Researcher: The target is a ribosomal protein eL8/eL30/eS12/Gadd45 domain-containing protein from Lactobacillales, possibly just one domain of it.

Target sequence: MIDQTQRALNLIGLSLKAGKLIMGEGLVLAALRQHKLHLVIVAADASDGTRRMLTSKSASYQTPIIEAFSKEAIDQALGRPRTILGVTDVGFAKRLIALLNTQGA

Starting nanobody, numbered sequentially along the chain: QVQLQESGGGLVQAGGSLTLSCAVSGLIFSIYTMGWFRQAPGKEREFVAAISASGGSTYYTDSVKGRFTISRDNAKNTVFLQMNSLKPEDTAVYYCAAILPFPGVDPRDPDGYDYWGQGTQVTVSS

A model of the two together, with the target as the first chain:
Amino acid sequence: MIDQTQRALNLIGLSLKAGKLIMGEGLVLAALRQHKLHLVIVAADASDGTRRMLTSKSASYQTPIIEAFSKEAIDQALGRPRTILGVTDVGFAKRLIALLNTQGA
Amino acid sequence: QVQLQESGGGLVQAGGSLTLSCAVSGLIFSIYTMGWFRQAPGKEREFVAAISASGGSTYYTDSVKGRFTISRDNAKNTVFLQMNSLKPEDTAVYYCAAILPFPGVDPRDPDGYDYWGQGTQVTVSS
């Protein structure tokens, strides 16, 4: 059985192919300020400073943020070693949160 | 697997106090707006209070302002409703509920909430 983490990584890959995923700190922060994001994902092994900054910014713009995956897992899933992702589609965001909810329990 | 479980309801005399709790499991509690709603017999479910995911914003219906306080403890995955100066009009089943705070979501609108508890009865006698 594929665990929920791998299902979430697969869905992130699909969201990238659909043009619904923004990658990288600068682009994610810009999209966050424009209220274009429905979910921010920060790699769990990102620096403490990065995680705290994005948590604060996401709260300011009332956007959900989840610390999930490693840089390595994201790299393997997307072919890009990213620590910060933004989801622009509400449908993908809801599905990702649902999958990650079971992991976070 | 998402569970919202209310507790702390009961029978209390007018002017008394109760603290309701809602324990939440099966979701990432820290990203949800939490709300309390109530429903008296023969009436529609009505908004009581809500608290943002960070705890930085709170919302109250006018009839409970100054008497009720919503709070949350993200370490314990629990939201609370402190109810003081209770009146017979506060008699209802109280529900906790959870919603993701996407743009355009109104935390006072029960129709937008995704997850609901089973409810706890609060009865205020005169």

Modeller: All structures and binding outcomes here are computed, not measured.

Researcher: Take Pro101Val and Phe102Val in the binder's CDR3. Pro101 grazes the target's Gln62 and Pro64, while Phe102 rests against its His38, Val90, Ala93 and Lys94. Does the modelled complex tighten or loosen?

Modeller: It loosens greatly, with no dependable placement for the binder. Valine may be too small to replace the ring, though losing proline's stiffness could also matter.

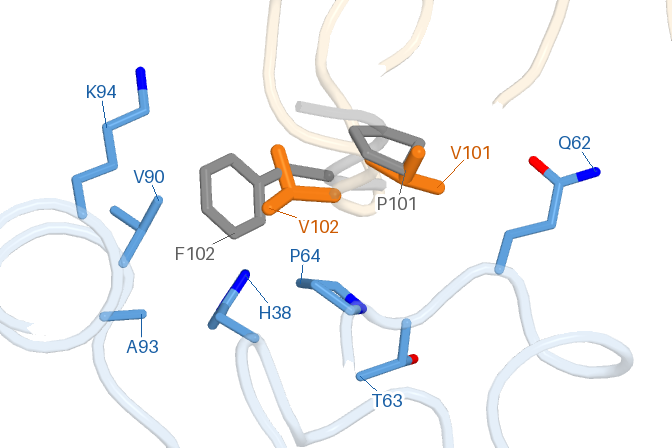
Phe102Val and Pro101Val near the target's His38, Pro64 and Val90, with old side chains gray, new ones orange and target residues blue. The close-ups each come from a single predicted structure, whose polar contacts are dashed; the description keeps to bonds found in a majority of the models.

Researcher: Do Gly26Lys, Leu27Phe, Ser54Leu and Phe102Leu undermine the reference, still our starting design? Besides Phe102's contacts, Gly26 brushes the target's Asn101, Leu27 leans on it, and Ser54 skims the target's Ala59.

Modeller: Yes, predicted binding suffers badly, and the pose is uncertain. Leucine may not replace a flat aromatic face, but the other substitutions could be responsible.

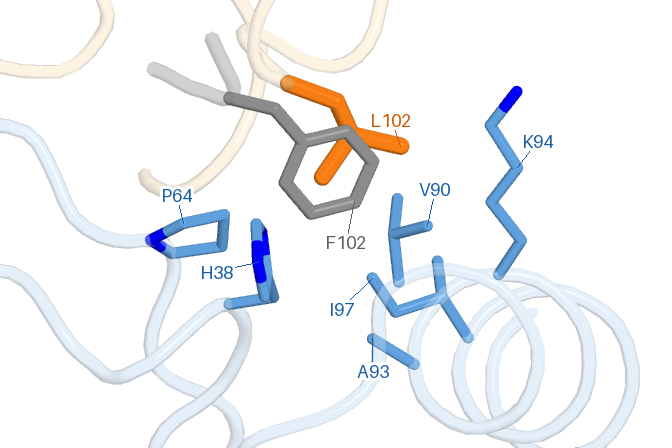
Phe102Leu beside the target's His38, Val90, Ala93 and Lys94.

Researcher: Any binding penalty from Asp106Ser and Asp109Arg? Neither CDR3 aspartate steadily touches the target.

Modeller: None; it's a predicted bonus, and this variant becomes the reference. The new residues make no steady contact either, so contacts don't explain the gain.

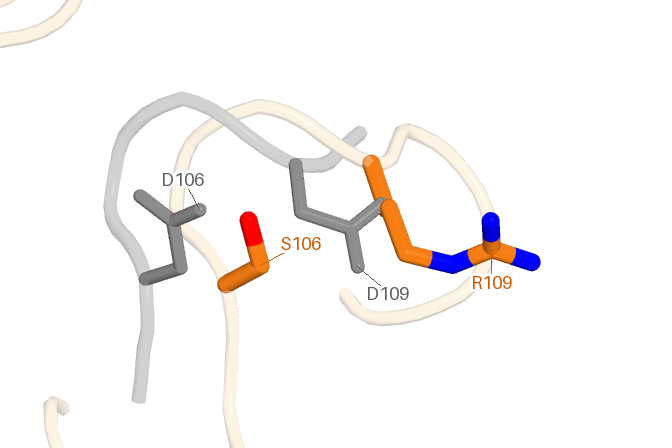
Asp106Ser and Asp109Arg, with no target residue close enough to draw.

Researcher: Val105Ser and Arg109Asp also alter binder residues without steady target contact. Is the computed complex tighter or looser?

Modeller: Looser, so Val105 and Arg109 stay. Again nothing new touches the target. Restoring Asp109 may undo the earlier gain, but Val105Ser clouds that inference.

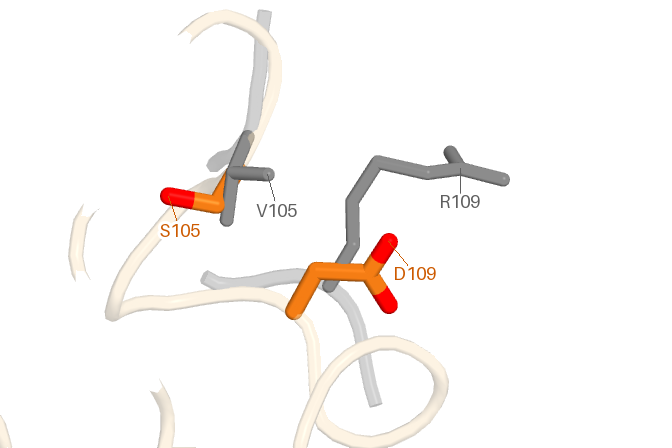
Val105Ser and Arg109Asp, with no target residue in drawing range.

Researcher: Do Ala53Met in CDR2 and Gly112Asp in CDR3 undercut the reference? Neither old residue has a lasting target contact.

Modeller: No, the prediction improves, and both carry forward. Met53 reaches the target's Ala59, Gln62, Thr63 and Pro64, while Asp112 stays clear. Methionine's flexible, nonpolar chain plausibly covers surface alanine cannot reach, though it isn't tested alone.

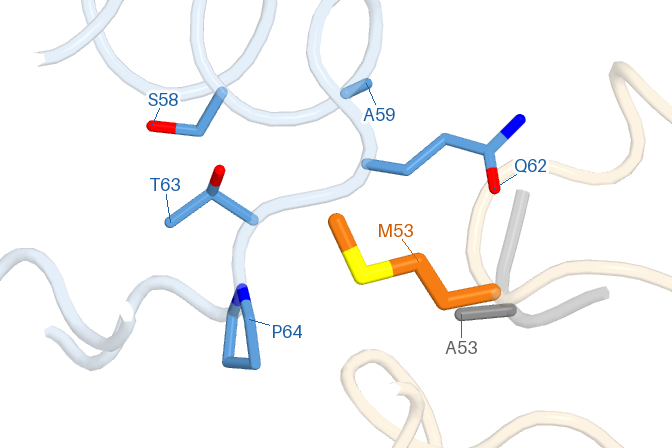
Ala53Met with the target's Ala59, Gln62, Thr63 and Pro64.

Researcher: Is there a cost to Ile31Trp and Met53Arg? Met53 holds that new patch, and CDR1's Ile31 nestles against the target's Pro64, Ile65, Ile66 and Ile97.

Modeller: Yes, a heavy predicted one, with no reliable pose. Tryptophan may crowd the hydrophobic surface, and arginine puts charge where methionine supplied nonpolar packing.

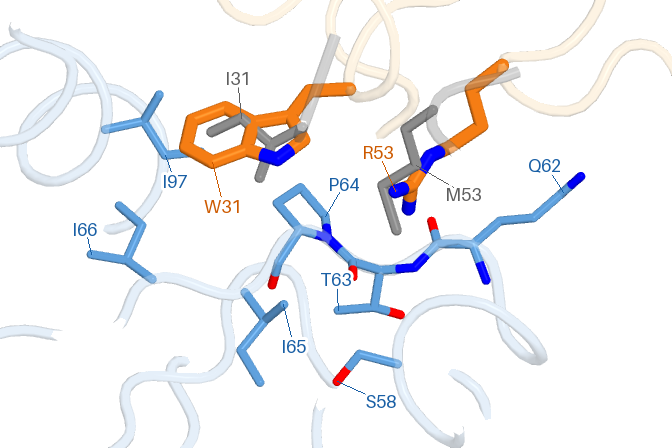
Ile31Trp and Met53Arg near the target's Gln62, Pro64, Ile66 and Ile97.

Researcher: Met53Tyr and Phe102Met put a ring at the target's Pro64 patch and remove the one by its His38. Does the modelled grip tighten?

Modeller: It loosens sharply, and no convincing arrangement emerges. Both remain largely hydrophobic, so shape may matter at one or both sites.

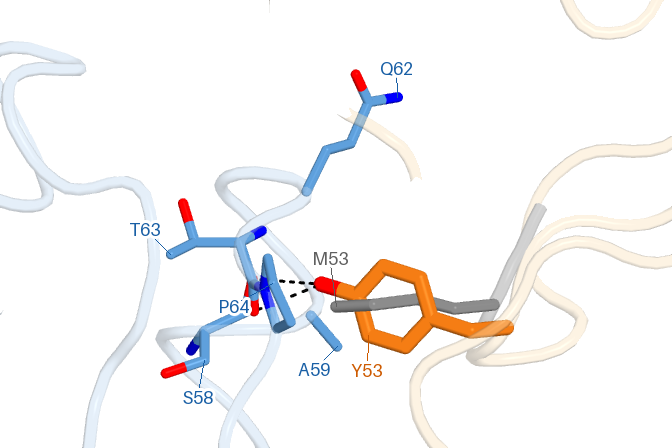
Met53Tyr beside the target's Ala59, Gln62, Thr63 and Pro64.

Researcher: Do Leu27His and Ile31His undermine the reference? Leu27 now only brushes the target's Asn101, while Ile31 covers its hydrophobic patch.

Modeller: Yes, severely in the prediction, leaving the pose unresolved. A polar imidazole probably suits the target's isoleucines poorly.

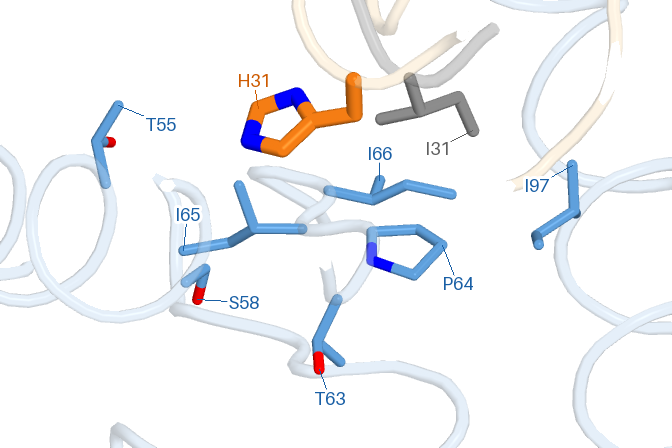
Ile31His near the target's Pro64, Ile65, Ile66 and Ile97.

Researcher: Any penalty from Gly26Tyr, Ile28Leu, Ser54Arg and Leu100Gln? Gly26 and Ser54 make glancing contacts, and the binder's Leu100 meets the target's Ile97. Ile28 lies against the target's Ile66, Leu100 and Asn101, with a backbone hydrogen bond to that asparagine.

Modeller: A large computed penalty, without a trustworthy pose. Altered branching at 28 or polarity at 100 could spoil packing, but the causes can't be separated.

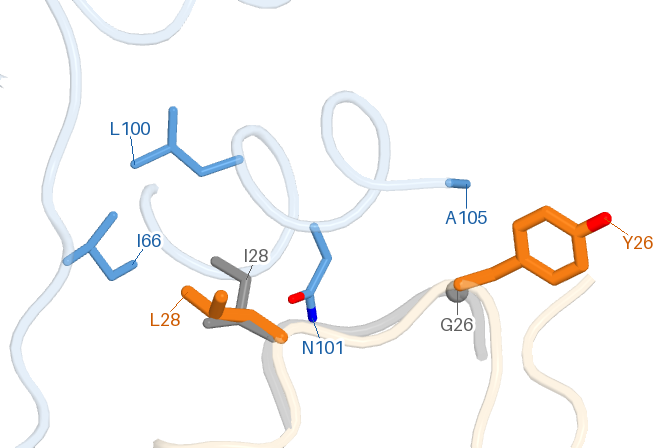
Ile28Leu and Gly26Tyr, laid onto the earlier design's pose, near the target's Ile66, Leu100 and Asn101.

Researcher: Consider Tyr32Phe, Ser52Pro, Ser57Thr and Phe102Thr. Tyr32 hydrogen-bonds to the target's Asn101, both serines graze its Gln62, and Phe102 spans its His38 patch. Tighter or looser?

Modeller: Much looser in the model. Phe32 meets the target's Ile97 but loses the hydrogen bond, and Thr102 keeps only Val90. Pro52 still grazes Gln62, while Thr57 drifts away. The binder's Met53 and Ser54 gain backbone hydrogen bonds to Gln62, and its Leu100 reaches Lys94, apparently without offsetting those losses.

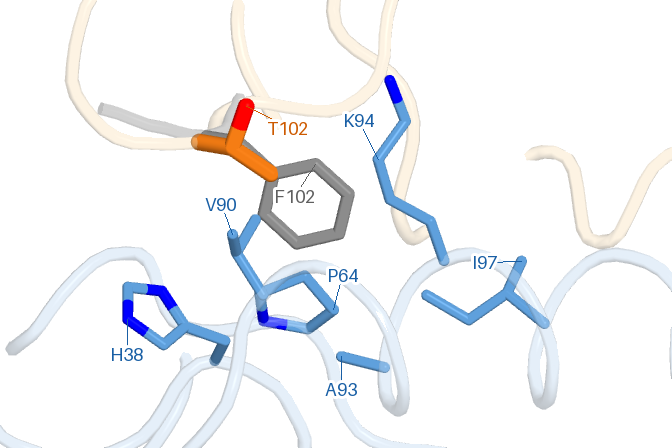
Phe102Thr with the target's His38, Val90, Ala93 and Lys94.

Researcher: Do Leu27Gln and Ser57Gln weaken the reference? The old residues lightly touch the target's Asn101 and Gln62, respectively.

Modeller: Yes, predicted binding falls steeply. Gln27 settles against Asn101 and Gln57 hydrogen-bonds to Gln62, but the binder's Ile28, Ile31 and Met53 lose the target's Leu100, Ile66 and Pro64, respectively. Polar gains at the rim seem to cost central packing.

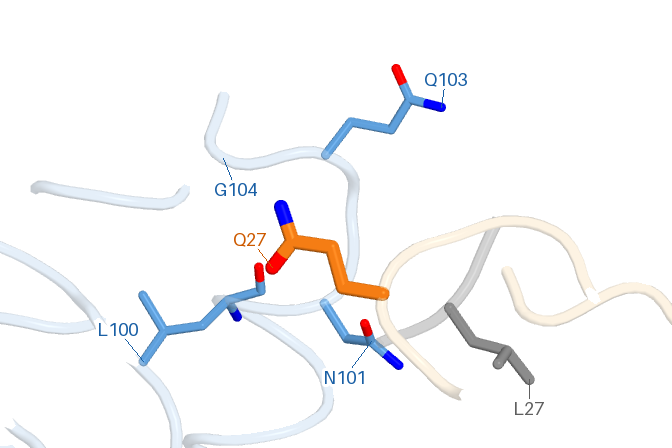
Leu27Gln near the target's Leu100, Asn101 and Gly104.

Researcher: Any penalty from Ile28Phe and Ile31Val, replacing both CDR1 residues that meet the target's Ile66?

Modeller: Yes, a clear predicted penalty. Phe28 keeps the old contacts and adds the target's Gly104, but Val31 retains only Pro64, which the binder's Pro101 loses. Valine is probably too short to fill the patch.

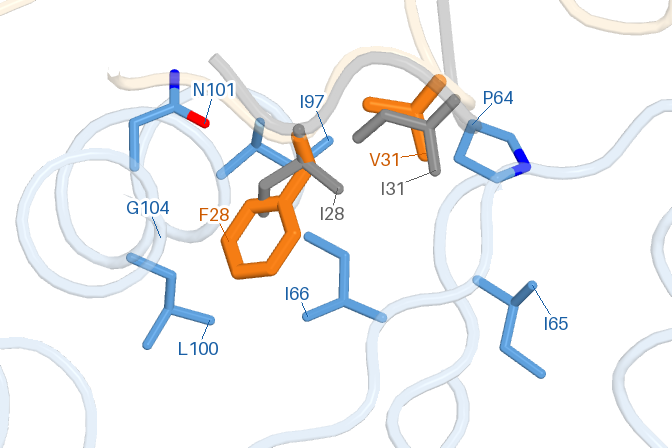
Ile28Phe and Ile31Val with the target's Pro64, Ile66, Ile97 and Asn101.

Researcher: Ile31Ser and Pro101Gln both replace residues touching the target's Pro64. Do they tighten the computed complex or loosen it?

Modeller: They loosen it greatly, and the binder finds no settled position. Making both polar likely removes useful hydrophobic cover.

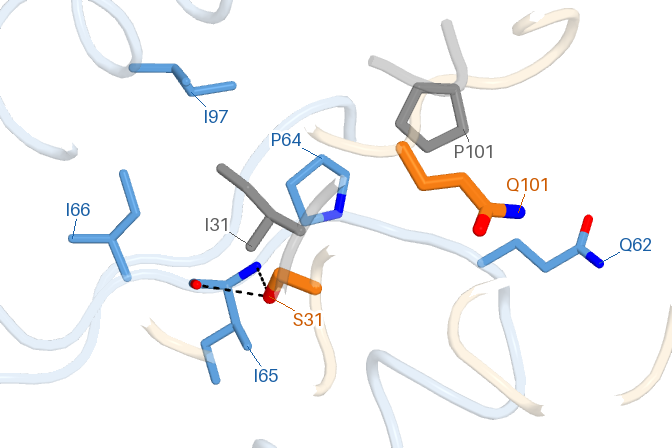
Ile31Ser and Pro101Gln near the target's Pro64, Ile66 and Ile97.

Researcher: Do Gly26Ser and Leu27Phe undermine the reference? Both old residues just skim the target's Asn101.

Modeller: Yes, by a wide predicted margin. Ser26 hydrogen-bonds to Asn101, and Phe27 lies against Asn101 and Gly104. However, Ile28 loses its backbone bond and the target's Leu100, while Ile31 loses Ile66. The new contacts may draw CDR1 out of position.

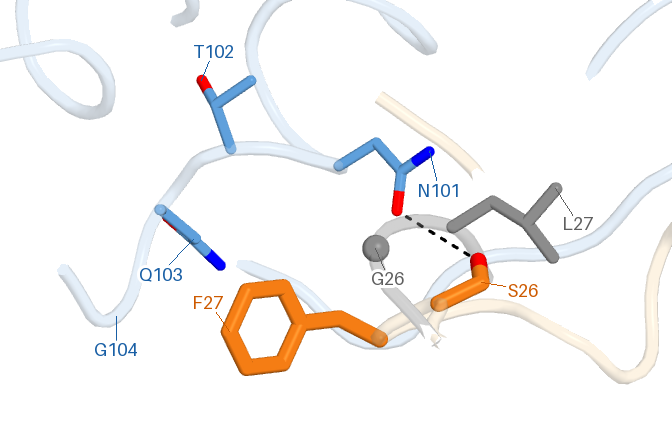
Leu27Phe and Gly26Ser near the target's Asn101 and Gly104, with the old binder laid onto the new pose.

Researcher: Is there a price for Ile28Ser and Ser54Ile? Ile28 sits against the target's Ile66, Leu100 and Asn101; Ser54 grazes its Ala59.

Modeller: A steep one in the model. Ser28 only brushes Ile66 and Asn101, without the backbone bond, and Ile54 gains nothing. Isoleucine's bulk at 28 probably helps hold that backbone in place.

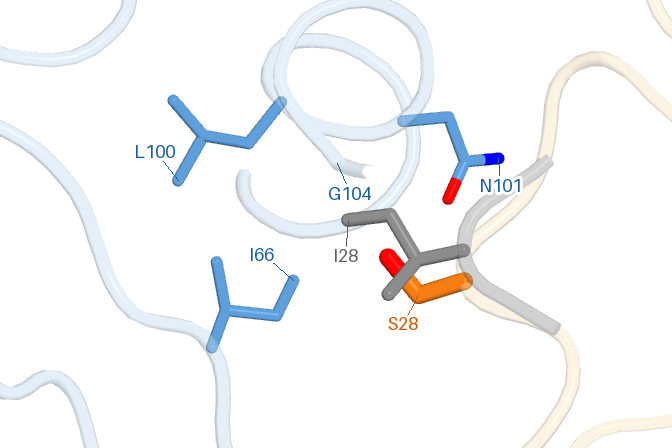
Ile28Ser beside the target's Ile66, Leu100 and Asn101.

Researcher: Take Ser52Gln, Ser57Thr, Ile99Val and Pro110Ala. The serines graze the target's Gln62, and the others make no steady contact. Tighter or looser?

Modeller: The modelled complex tightens, and this becomes the reference. Gln52 rests against Gln62, and Met53 gains a backbone hydrogen bond to it. Thr57, Val99 and Ala110 have no steady target contact. Glutamine's reach may help seat CDR2, though the credit can't be assigned.

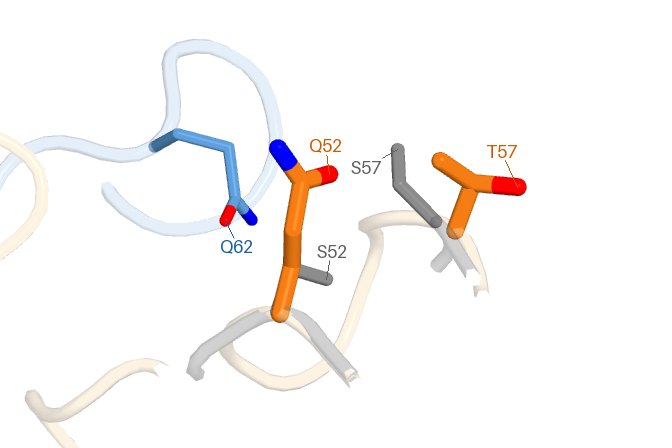
Ser52Gln and Ser57Thr beside the target's Gln62.

Researcher: Do Ile31Tyr and Ser54Pro undermine that reference? Ile31 still covers its hydrophobic patch, and Ser54's backbone now hydrogen-bonds to the target's Gln62.

Modeller: Yes, drastically in the prediction, with no credible pose. Tyrosine may fit the patch poorly, while proline lacks a backbone NH and restricts the loop.

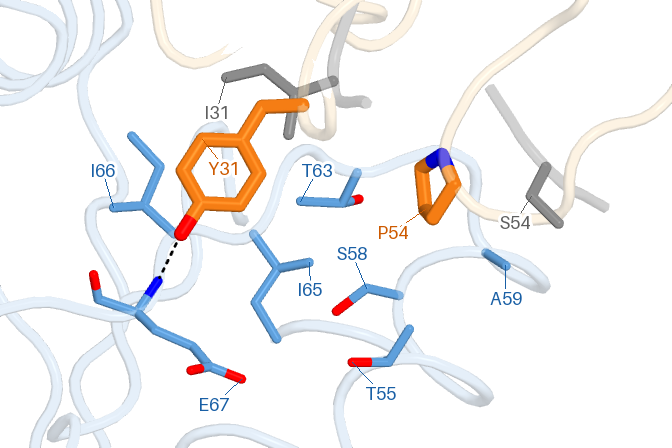
Ile31Tyr and Ser54Pro near the target's Ala59, Ile65 and Ile66.

Researcher: Which design is best overall?

Modeller: The one combining Ser52Gln, Ala53Met, Ser57Thr, Ile99Val, Asp106Ser, Asp109Arg, Pro110Ala and Gly112Asp. It is predicted to bind far better than the start, with a confidently modelled interface.

Its sequence: QVQLQESGGGLVQAGGSLTLSCAVSGLIFSIYTMGWFRQAPGKEREFVAAIQMSGGTTYYTDSVKGRFTISRDNAKNTVFLQMNSLKPEDTAVYYCAAVLPFPGVSPRRADDYDYWGQGTQVTVSS

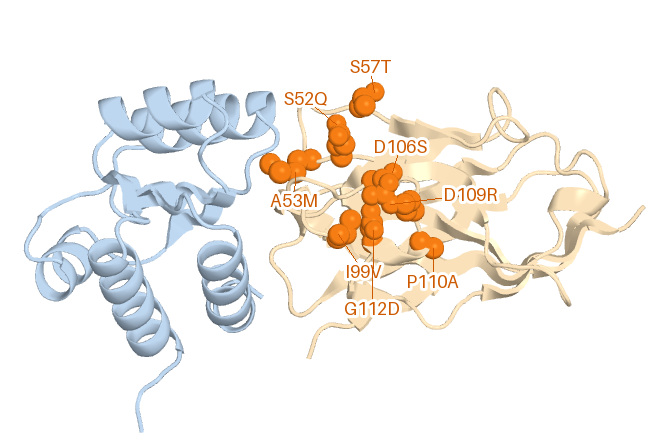
The whole final complex, with the target pale blue, the binder pale orange and side chains that differ from the start as orange spheres.

Researcher: What does this target want from a binder?

Modeller: The predictions favor branched hydrophobic Ile28 and Ile31 over the target's surface around Ile66, with Ile28's backbone and Tyr32 hydrogen-bonding to its Asn101. In CDR3, they favor aromatic Phe102 against the target's His38, Val90, Ala93 and Lys94, supported by nonpolar Leu100, Pro101 and Pro103. In CDR2, they favor flexible Met53 over the target's Pro64, with Gln52 and the backbones of Met53 and Ser54 engaging its Gln62.

They disfavor smaller, polar or aromatic replacements for Ile31, losing the ring at 102, arginine or tyrosine at 53, and rim contacts gained at the expense of central packing. Since substitutions always come in groups, these preferences are inferences. Every predicted gain leaves the main CDR1 and CDR3 contact residues intact, changing only CDR2 or CDR3 positions that don't touch the target.